User: The target is the addiction module toxin RelE, from bacteria.

Target sequence: MENYKPYFAPEFLKQTEKHQHLKKILAKKVRLLCENPYANCKSELLVGELKGLRSARVTKSFRIIFTICEECRNRKFQNLVGCSNTICKEMDLKTTIFLTFGTHDMAYSKKPSIK

Starting nanobody, numbered sequentially like the target: QVQLQESGGGLVQAGDSLRLSCAASGRTPSVPLMGWFRQAPGKEREFVAASGLLTYYADSVKGRFTISRNNAKNTVYLQMNSLKPEDTAVYYCVAGGFYDGDDLPTEGEFDYWGQGTQVTVSS

Backbone model:
């Protein structure tokens, strides 16, 4: 049973194009995070400047930075990801928002944006 | 609700190149899969290419056609090289949800369809 719809931020898609050799494992992780974004792929809440967002493991070195619309809206992290009121209202609460993807150091080094 | 607008169709000669564009607009935030189907007169619609997290090409166009995206503009492009008279068709832009299958996406994977743009390749 699929529970969550994916949303791919432009930065996430841009990063996947840079790492074409990882696209197949990425697609598997995306599917798993849409089935259960809280438990799958070693999903965990981030701390510090990215508090409120989540990371998921793709490989030993690579991480997805994402959020879940219902969690973001309930905890009011819309400004962290640059989600306008219009965009936020149009999203299904059961949406997994894929913000960026990269190596561990690069994925955590800057604030992501839905835009 | 997503609207798709194709452009770039026309009449060319065999061996020429042509580039189709399709822009997605509307209030829905994203369309993970965008691509193209085509239909020649008297034939069934057939898959051409699609780009999402994974990229797909029909065997008949591999090596000649290249699909690409401008994700910031929600725009997909189809670069068509070495065109043949058999490529003559109405080309439909399509958009849909996430797809990661090993087989080519079928029409059922695409929720949104453009009006189509004519490509005619003369000998």
């Amino acid at each position: 049973m699929e529970n969550y719809k994916p949303y791919f931020a432009p930065e996430f898609l841009k990063q996947t194009e840079k790492h074409q050799h990882l696209k197949k494992i990425l697609a598997k992780k995306v599917r798993l995070l849409c089935e259960n974004p809280y438990a799958n792929c070693k999903s965990e809440l981030l701390v510090g400047e990215l508090k409120g967002l989540r990371s998921a493991r793709v490989t030993k070195s690579f991480r997805i930075i994402f959020t879940i619309c219902e969690e973001c809206r309930n905890r009011k992290f819309q400004n962290l990801v640059g989600c306008s009121n219009t965009i936020c209202k149009e999203m299904d609460l059961k949406t997994t928002i894929f913000l960026t993807f990269g190596t561990h150091d690069m994925a955590y080094s800057k604030k992501p944006s839905i835009k | 609700q997503v609207q798709l607008q194709e452009s770039g169709g026309g009449l060319v000669q065999a061996g020429d190149s042509l580039r189709l564009s399709c822009a997605a607009s509307g209030r829905t935030p994203s369309v993970p899969l965008m691509g193209w189907f085509r239909q020649a007169p008297g034939k069934e619609r057939e898959f051409v290419a699609a780009s999402g997290l994974l990229t797909y090409y029909a065997d008949s166009v591999k090596g000649r056609f290249t699909i690409s995206r401008n994700n910031a503009k929600n725009t997909v492009y189809l670069q068509m090289n070495s065109l043949k008279p058999e490529d003559t068709a109405v080309y439909y832009c399509v958009a849909g949800g996430f797809y990661d299958g090993d087989d080519l996406p079928t029409e059922g994977e695409f929720d949104y369809w453009g009006q189509g743009t004519q490509v005619t390749v003369s000998s």

All structures and effects on binding here are estimates from structure prediction, not measurements.

What does P29I + L54I + F98K do to the nanobody?

Expert: The design ranks lower than the start. Originally, Phe98 in CDR3 lies against target Pro6, Phe8, Ala27, Val30 and Arg31, Pro29 in CDR1 against target Tyr7 and Met91, and Leu54 in CDR2 against target Lys23, Lys24 and Ala27. The variant has no reliable pose. Lysine probably suits that largely nonpolar patch beside an arginine poorly, though its effect is not isolated.

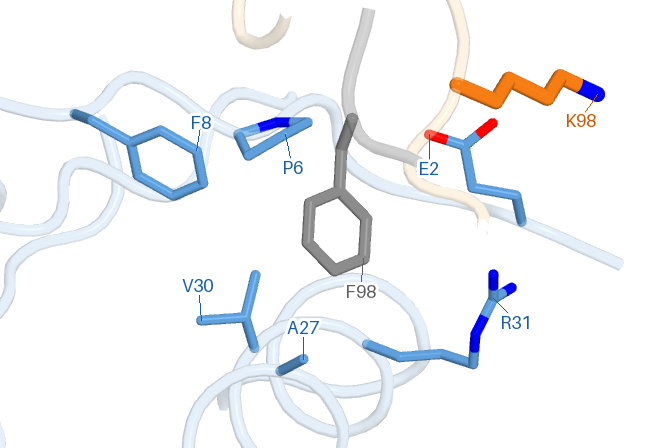
F98K, overlaid on the earlier pose near target Phe8, Val30 and Arg31, with the old side chain gray, the new orange and target residues blue. Here and below, any dashes link polar atoms that lie close in one sampled model; some don't hold up in repeat predictions, and the text doesn't count them.

User: What about P29M + L54E?

Expert: It is predicted to bind far worse, so the start remains the running best. Glutamate might seem a match for target Lys23 and Lys24, but it replaces a leucine resting against them. With no trustworthy pose, the contacts cannot explain the drop.

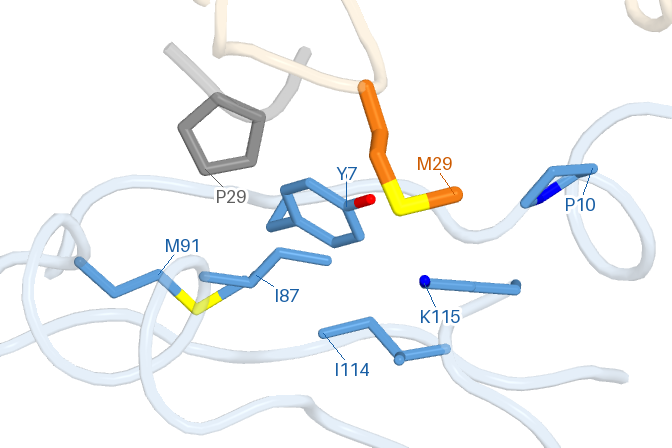
P29M near target Tyr7, Ile87 and Met91.

User: And S30I + P32D + L53E?

Expert: The calculation strongly disfavors it and cannot place it confidently. Binder Ser30 originally touches target Tyr7, Pro32 meets target Phe8, and Leu53 fits against target Thr16, Leu26, Ala27 and Val30. Putting acids on this greasy surface is plausibly costly, since they would shed water without compensation.

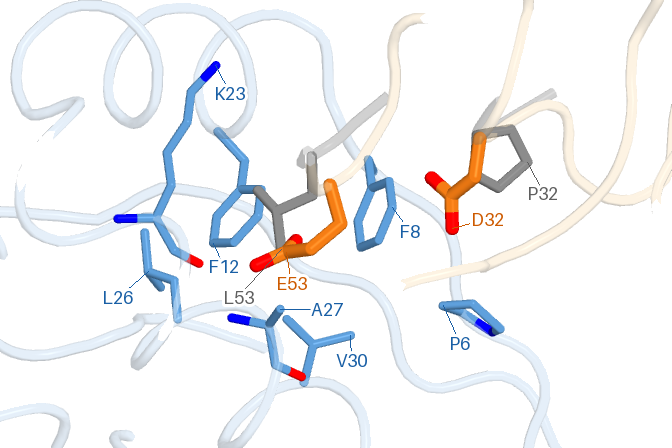
L53E and P32D, overlaid on the earlier pose near target Phe8, Leu26 and Val30.

User: How does P29K + S30Y + L33F fare?

Expert: It ranks higher and becomes the running best, carrying all three CDR1 mutations forward. Tyr30 keeps serine's contact with target Tyr7 but offers a broader, aromatic surface. Lys29 moves off target Tyr7 and Met91 to Asp92, while position 33 makes no lasting contact before or after. Binder Pro32 shifts from target Phe8 to Pro6, and Leu53 picks up Phe8. No single mutation can take the credit.

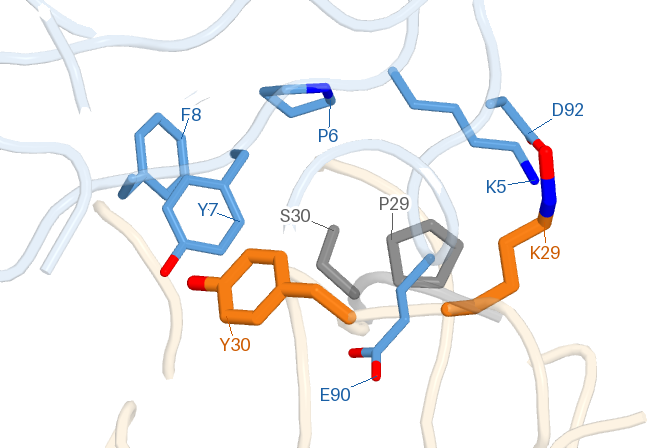
P29K and S30Y near target Tyr7 and Asp92, with the old binder overlaid on the new pose.

User: What happens with Y30N + L54H on that background?

Expert: Predicted binding is worse. Asn30 still touches target Tyr7 and adds hydrogen bonds with Lys5 and the Pro6 backbone, and binder Lys29 gains a salt bridge to target Glu90. However, His54 keeps only target Lys23, giving up Ala27, and binder Leu53 leaves target Thr16. Lost packing on the helices may outweigh the polar gains.

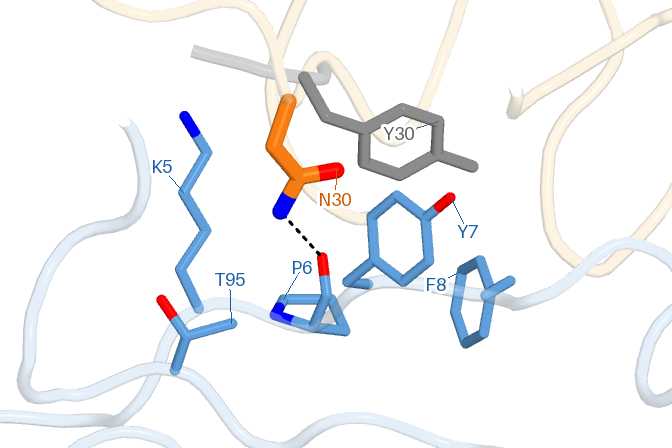
Y30N near target Lys5, Pro6 and Tyr7.

User: How about L54D + F98Y?

Expert: This design ranks lower. Asp54 forms a salt bridge with target Lys23 but loses Ala27, and Tyr98 trades packing on Ala27 for a hydrogen bond to its backbone. Binder Leu53 also comes away from target Thr16, Leu26 and Val30. New polar links again seem a poor exchange for nonpolar fit.

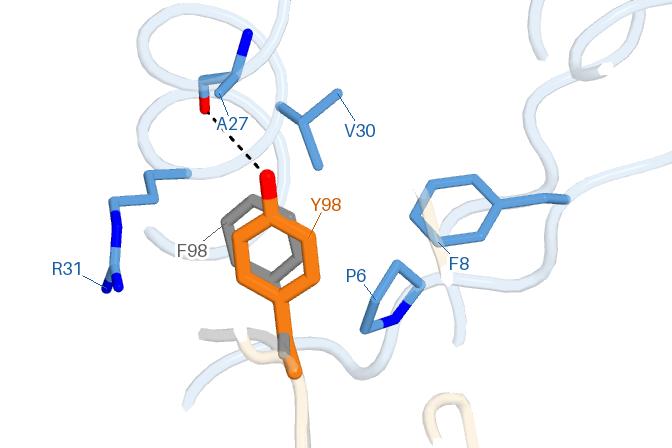
F98Y near target Phe8, Ala27 and Arg31.

User: What does Y30I + L53I + D100G give?

Expert: A much lower ranking, with no dependable pose. Glycine removes the salt bridge from Asp100 in CDR3 to target Arg31, position 30 loses its ring against target Tyr7, and Ile53 branches closer to the backbone than leucine. Any of these could contribute.

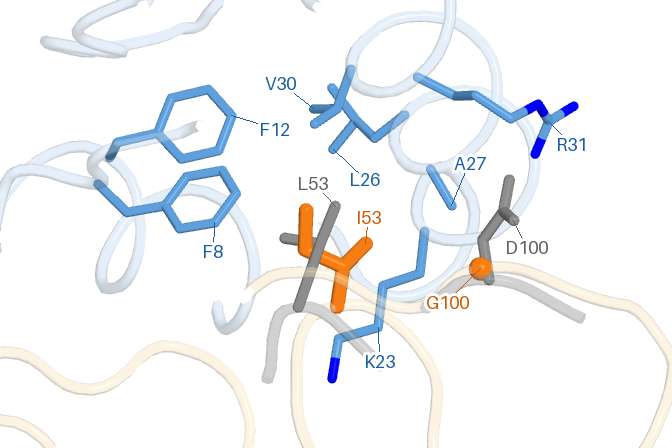
L53I and D100G near target Leu26, Val30 and Arg31.

User: And Y30G + D100Y?

Expert: It is predicted to bind much worse, and its placement is uncertain. Gly30 has no side chain to lay against target Tyr7, and Tyr100 lacks the charge to pair with target Arg31. Losing both interactions is a plausible cause.

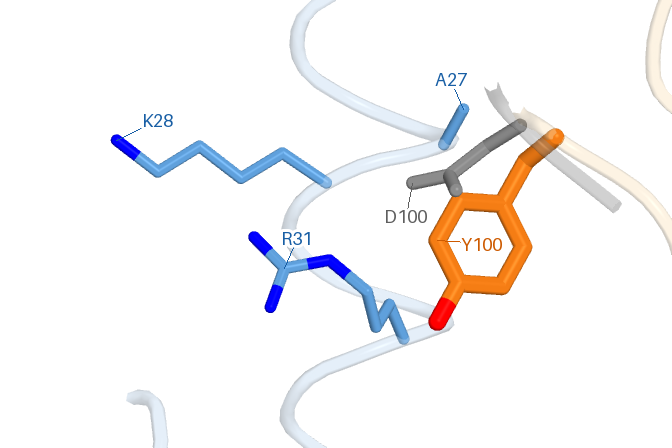
D100Y near target Ala27, Lys28 and Arg31.

User: Where does Y30S + F98L land?

Expert: About level with the running best, which stays in place. Ser30 touches target Lys5 instead of Tyr7, which binder Lys29 now covers. Leu98 retains target Pro6, Phe8 and Val30, exchanging Ala27 and Arg31 for Glu2 and Cys34. This suggests another nonpolar side chain can serve at 98, although the two mutations could offset each other.

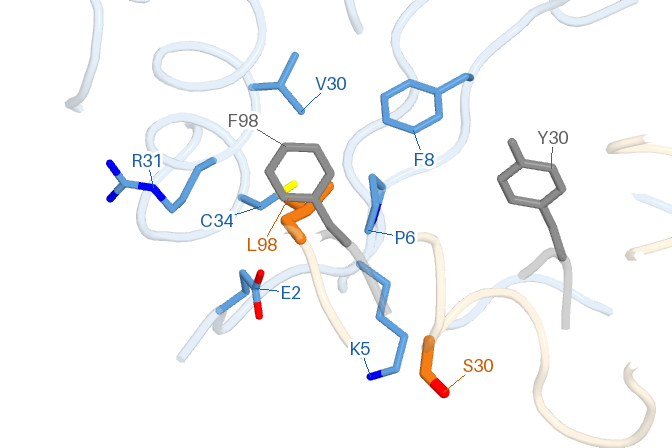
F98L and Y30S near target Lys5, Pro6, Phe8 and Val30.

User: What about Y99W + D100S?

Expert: The calculation disfavors it. Binder position 99 has no persistent target contact with either ring, while Ser100 gives up the salt bridge to target Arg31. Binder Phe98 also loses target Ala27. The missing charge pair is the likelier cause, and a new hydrogen bond from binder Tyr30 to the target Asp92 backbone does not make up the difference.

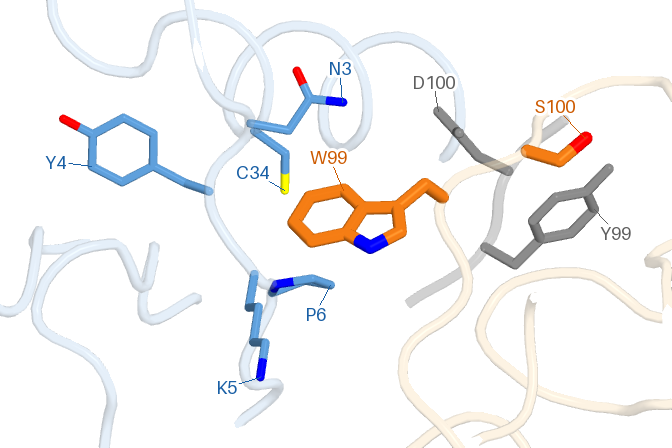
D100S and Y99W with target Tyr4, Pro6 and Cys34, the old binder overlaid on the new pose.

User: How does P32G + L53Y + F98M do?

Expert: It ranks far lower, and no convincing pose emerges. The replaced residues all cover the target's nonpolar patch, Pro32 at Pro6, and Leu53 and Phe98 at Phe8, Ala27 and Val30. A looser loop, a bulky polar ring and a flexible methionine may together spoil that fit.

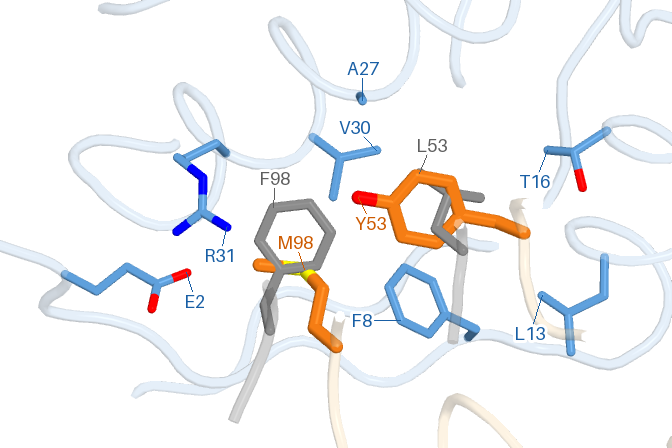
L53Y and F98M near target Phe8, Ala27 and Val30.

User: And Y30D + L53F?

Expert: The prediction is for worse binding. Asp30 leaves target Tyr7 for a salt bridge with Lys5, but sits near the like charge of Asp92. Phe53 keeps most of leucine's contacts, gaining target Phe12 and losing Val30. Charge repulsion and the lost tyrosine may matter, though the larger ring at 53 could share the blame.

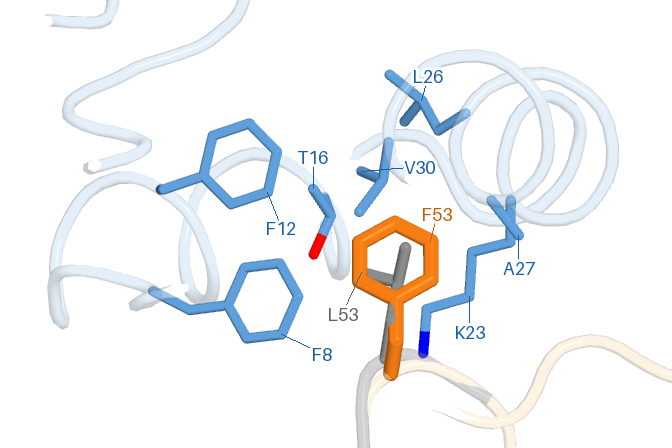
L53F near target Phe8, Phe12, Leu26 and Val30.

User: What comes of R27F + G108S?

Expert: The calculation favors it, and it becomes the running best. Arg27 in CDR1 pairs with target Glu90 in the starting design but has no stable contact by this stage, whereas Phe27 rests against Glu90. Position 108 in CDR3 makes no regular contact either way. Binder Lys29 now meets target Tyr7, and Tyr30 hydrogen bonds to target Thr95 and the Asp92 backbone. Better seating of CDR1 may explain the gain, even though binder Leu53 loses target Phe8 and Val30.

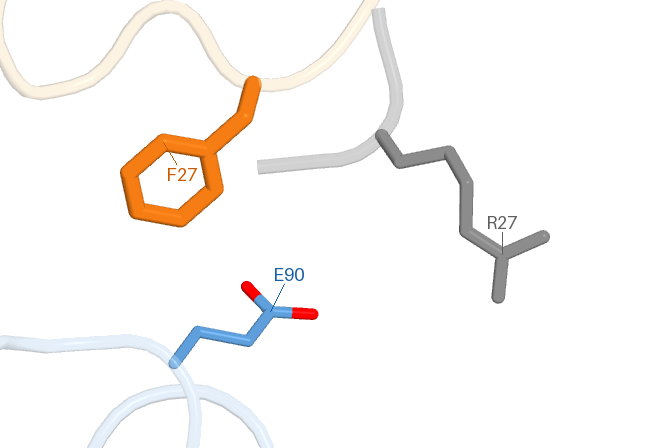
R27F beside target Glu90, with the old binder overlaid on the new pose.

User: From there, what does Y30W + F98W + D102E do?

Expert: It is strongly disfavored and yields no reliable pose. Trp30 lacks the hydroxyl that probably links Tyr30 to target Asp92 and Thr95, and Trp98 may be too large for the site by target Phe8 and Val30. Asp102 in CDR3 only grazes target Lys24, so its replacement seems a less likely cause.

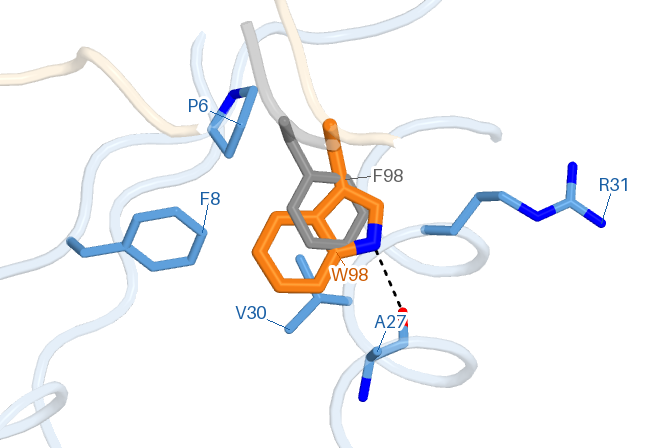
F98W near target Pro6, Phe8, Val30 and Arg31.

User: How about Y30D + L53W?

Expert: Predicted binding is far worse, with no settled placement. Aspartate replaces a tyrosine nestled against target Lys5, Met91 and Thr95, and may be repelled by target Asp92. Tryptophan may also overfill leucine's space by target Thr16, Leu26 and Ala27.

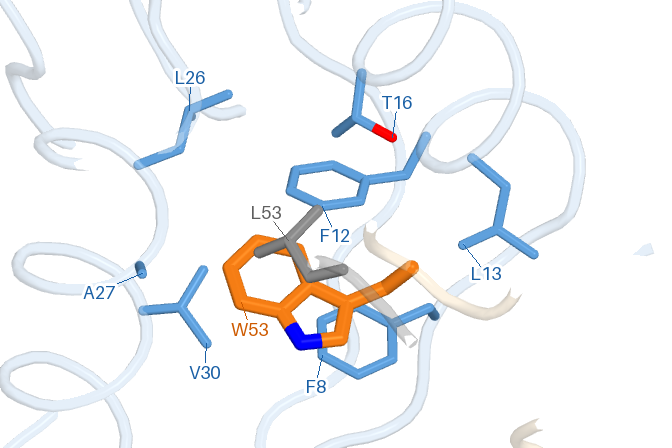
L53W near target Thr16, Leu26 and Ala27.

User: What about P32A + E109D?

Expert: This design ranks higher and takes over as the running best. Ala32 touches target Phe8 just as proline does, and position 109 in CDR3 has no sustained target contact with either acid. The contacts do not explain the improvement, though a subtle change in loop shape is possible.

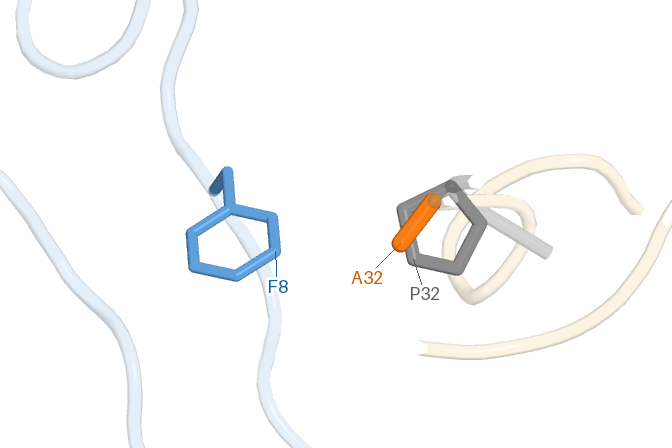
P32A beside target Phe8.

User: And Y30E + F98Y?

Expert: It is predicted to bind far worse. Glu30 holds no steady contact, forfeiting tyrosine's packing on target Lys5 and Thr95 and its hydrogen bonds to Asp92 and Thr95. Tyr98 again hydrogen bonds to the target Ala27 backbone, but stops packing against Ala27 and Arg31. Both designs containing Tyr98 rank lower, though each carries another mutation.

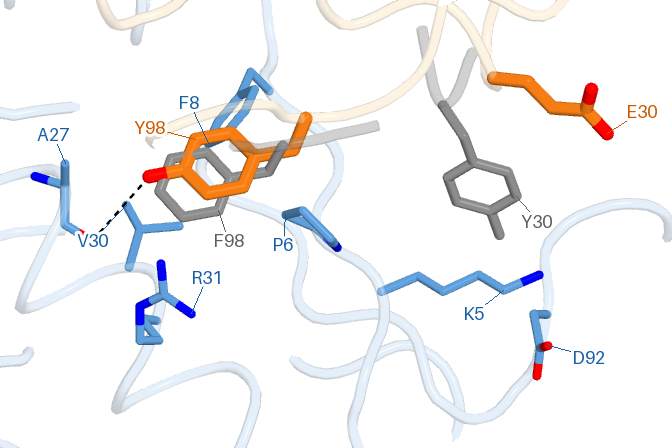
F98Y and Y30E near target Lys5, Ala27, Arg31 and Asp92.

User: Which design is best overall, and what does this target want?

Expert: The best carries R27F + P29K + S30Y + P32A + L33F + G108S + E109D. It ranks far higher than the start, with moderate confidence in its predicted interface.

Its sequence is: QVQLQESGGGLVQAGDSLRLSCAASGFTKYVAFMGWFRQAPGKEREFVAASGLLTYYADSVKGRFTISRNNAKNTVYLQMNSLKPEDTAVYYCVAGGFYDGDDLPTESDFDYWGQGTQVTVSS

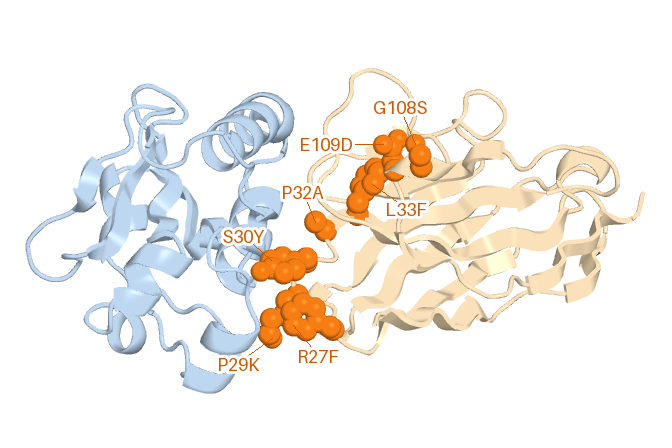
The whole final complex, with the target pale blue, the binder pale orange and side chains that differ from the start as orange spheres.

The predictions favor a nonpolar center. Binder Phe98 covers target Pro6, Phe8, Ala27, Val30 and Arg31, with leucine a possible alternative. Leu53 and Leu54 lie along the target's helices, and a small Ala32 meets target Phe8. At the edge, an acidic Asp100 pairs with target Arg31, and framework Asn71 touches target Leu13.

In CDR1, the favored combination is an aromatic Phe27 against target Glu90, Lys29 against target Tyr7, and Tyr30, which both packs and hydrogen bonds around target Lys5, Asp92 and Thr95.

The calculation disfavors designs with acids at binder positions 30, 32, 53 or 54, larger rings at 53, lysine, tyrosine or tryptophan at 98, or no acid at 100. Because mutations always come in groups, these are tendencies, but extra salt bridges and hydrogen bonds repeatedly fail to compensate when packing is lost.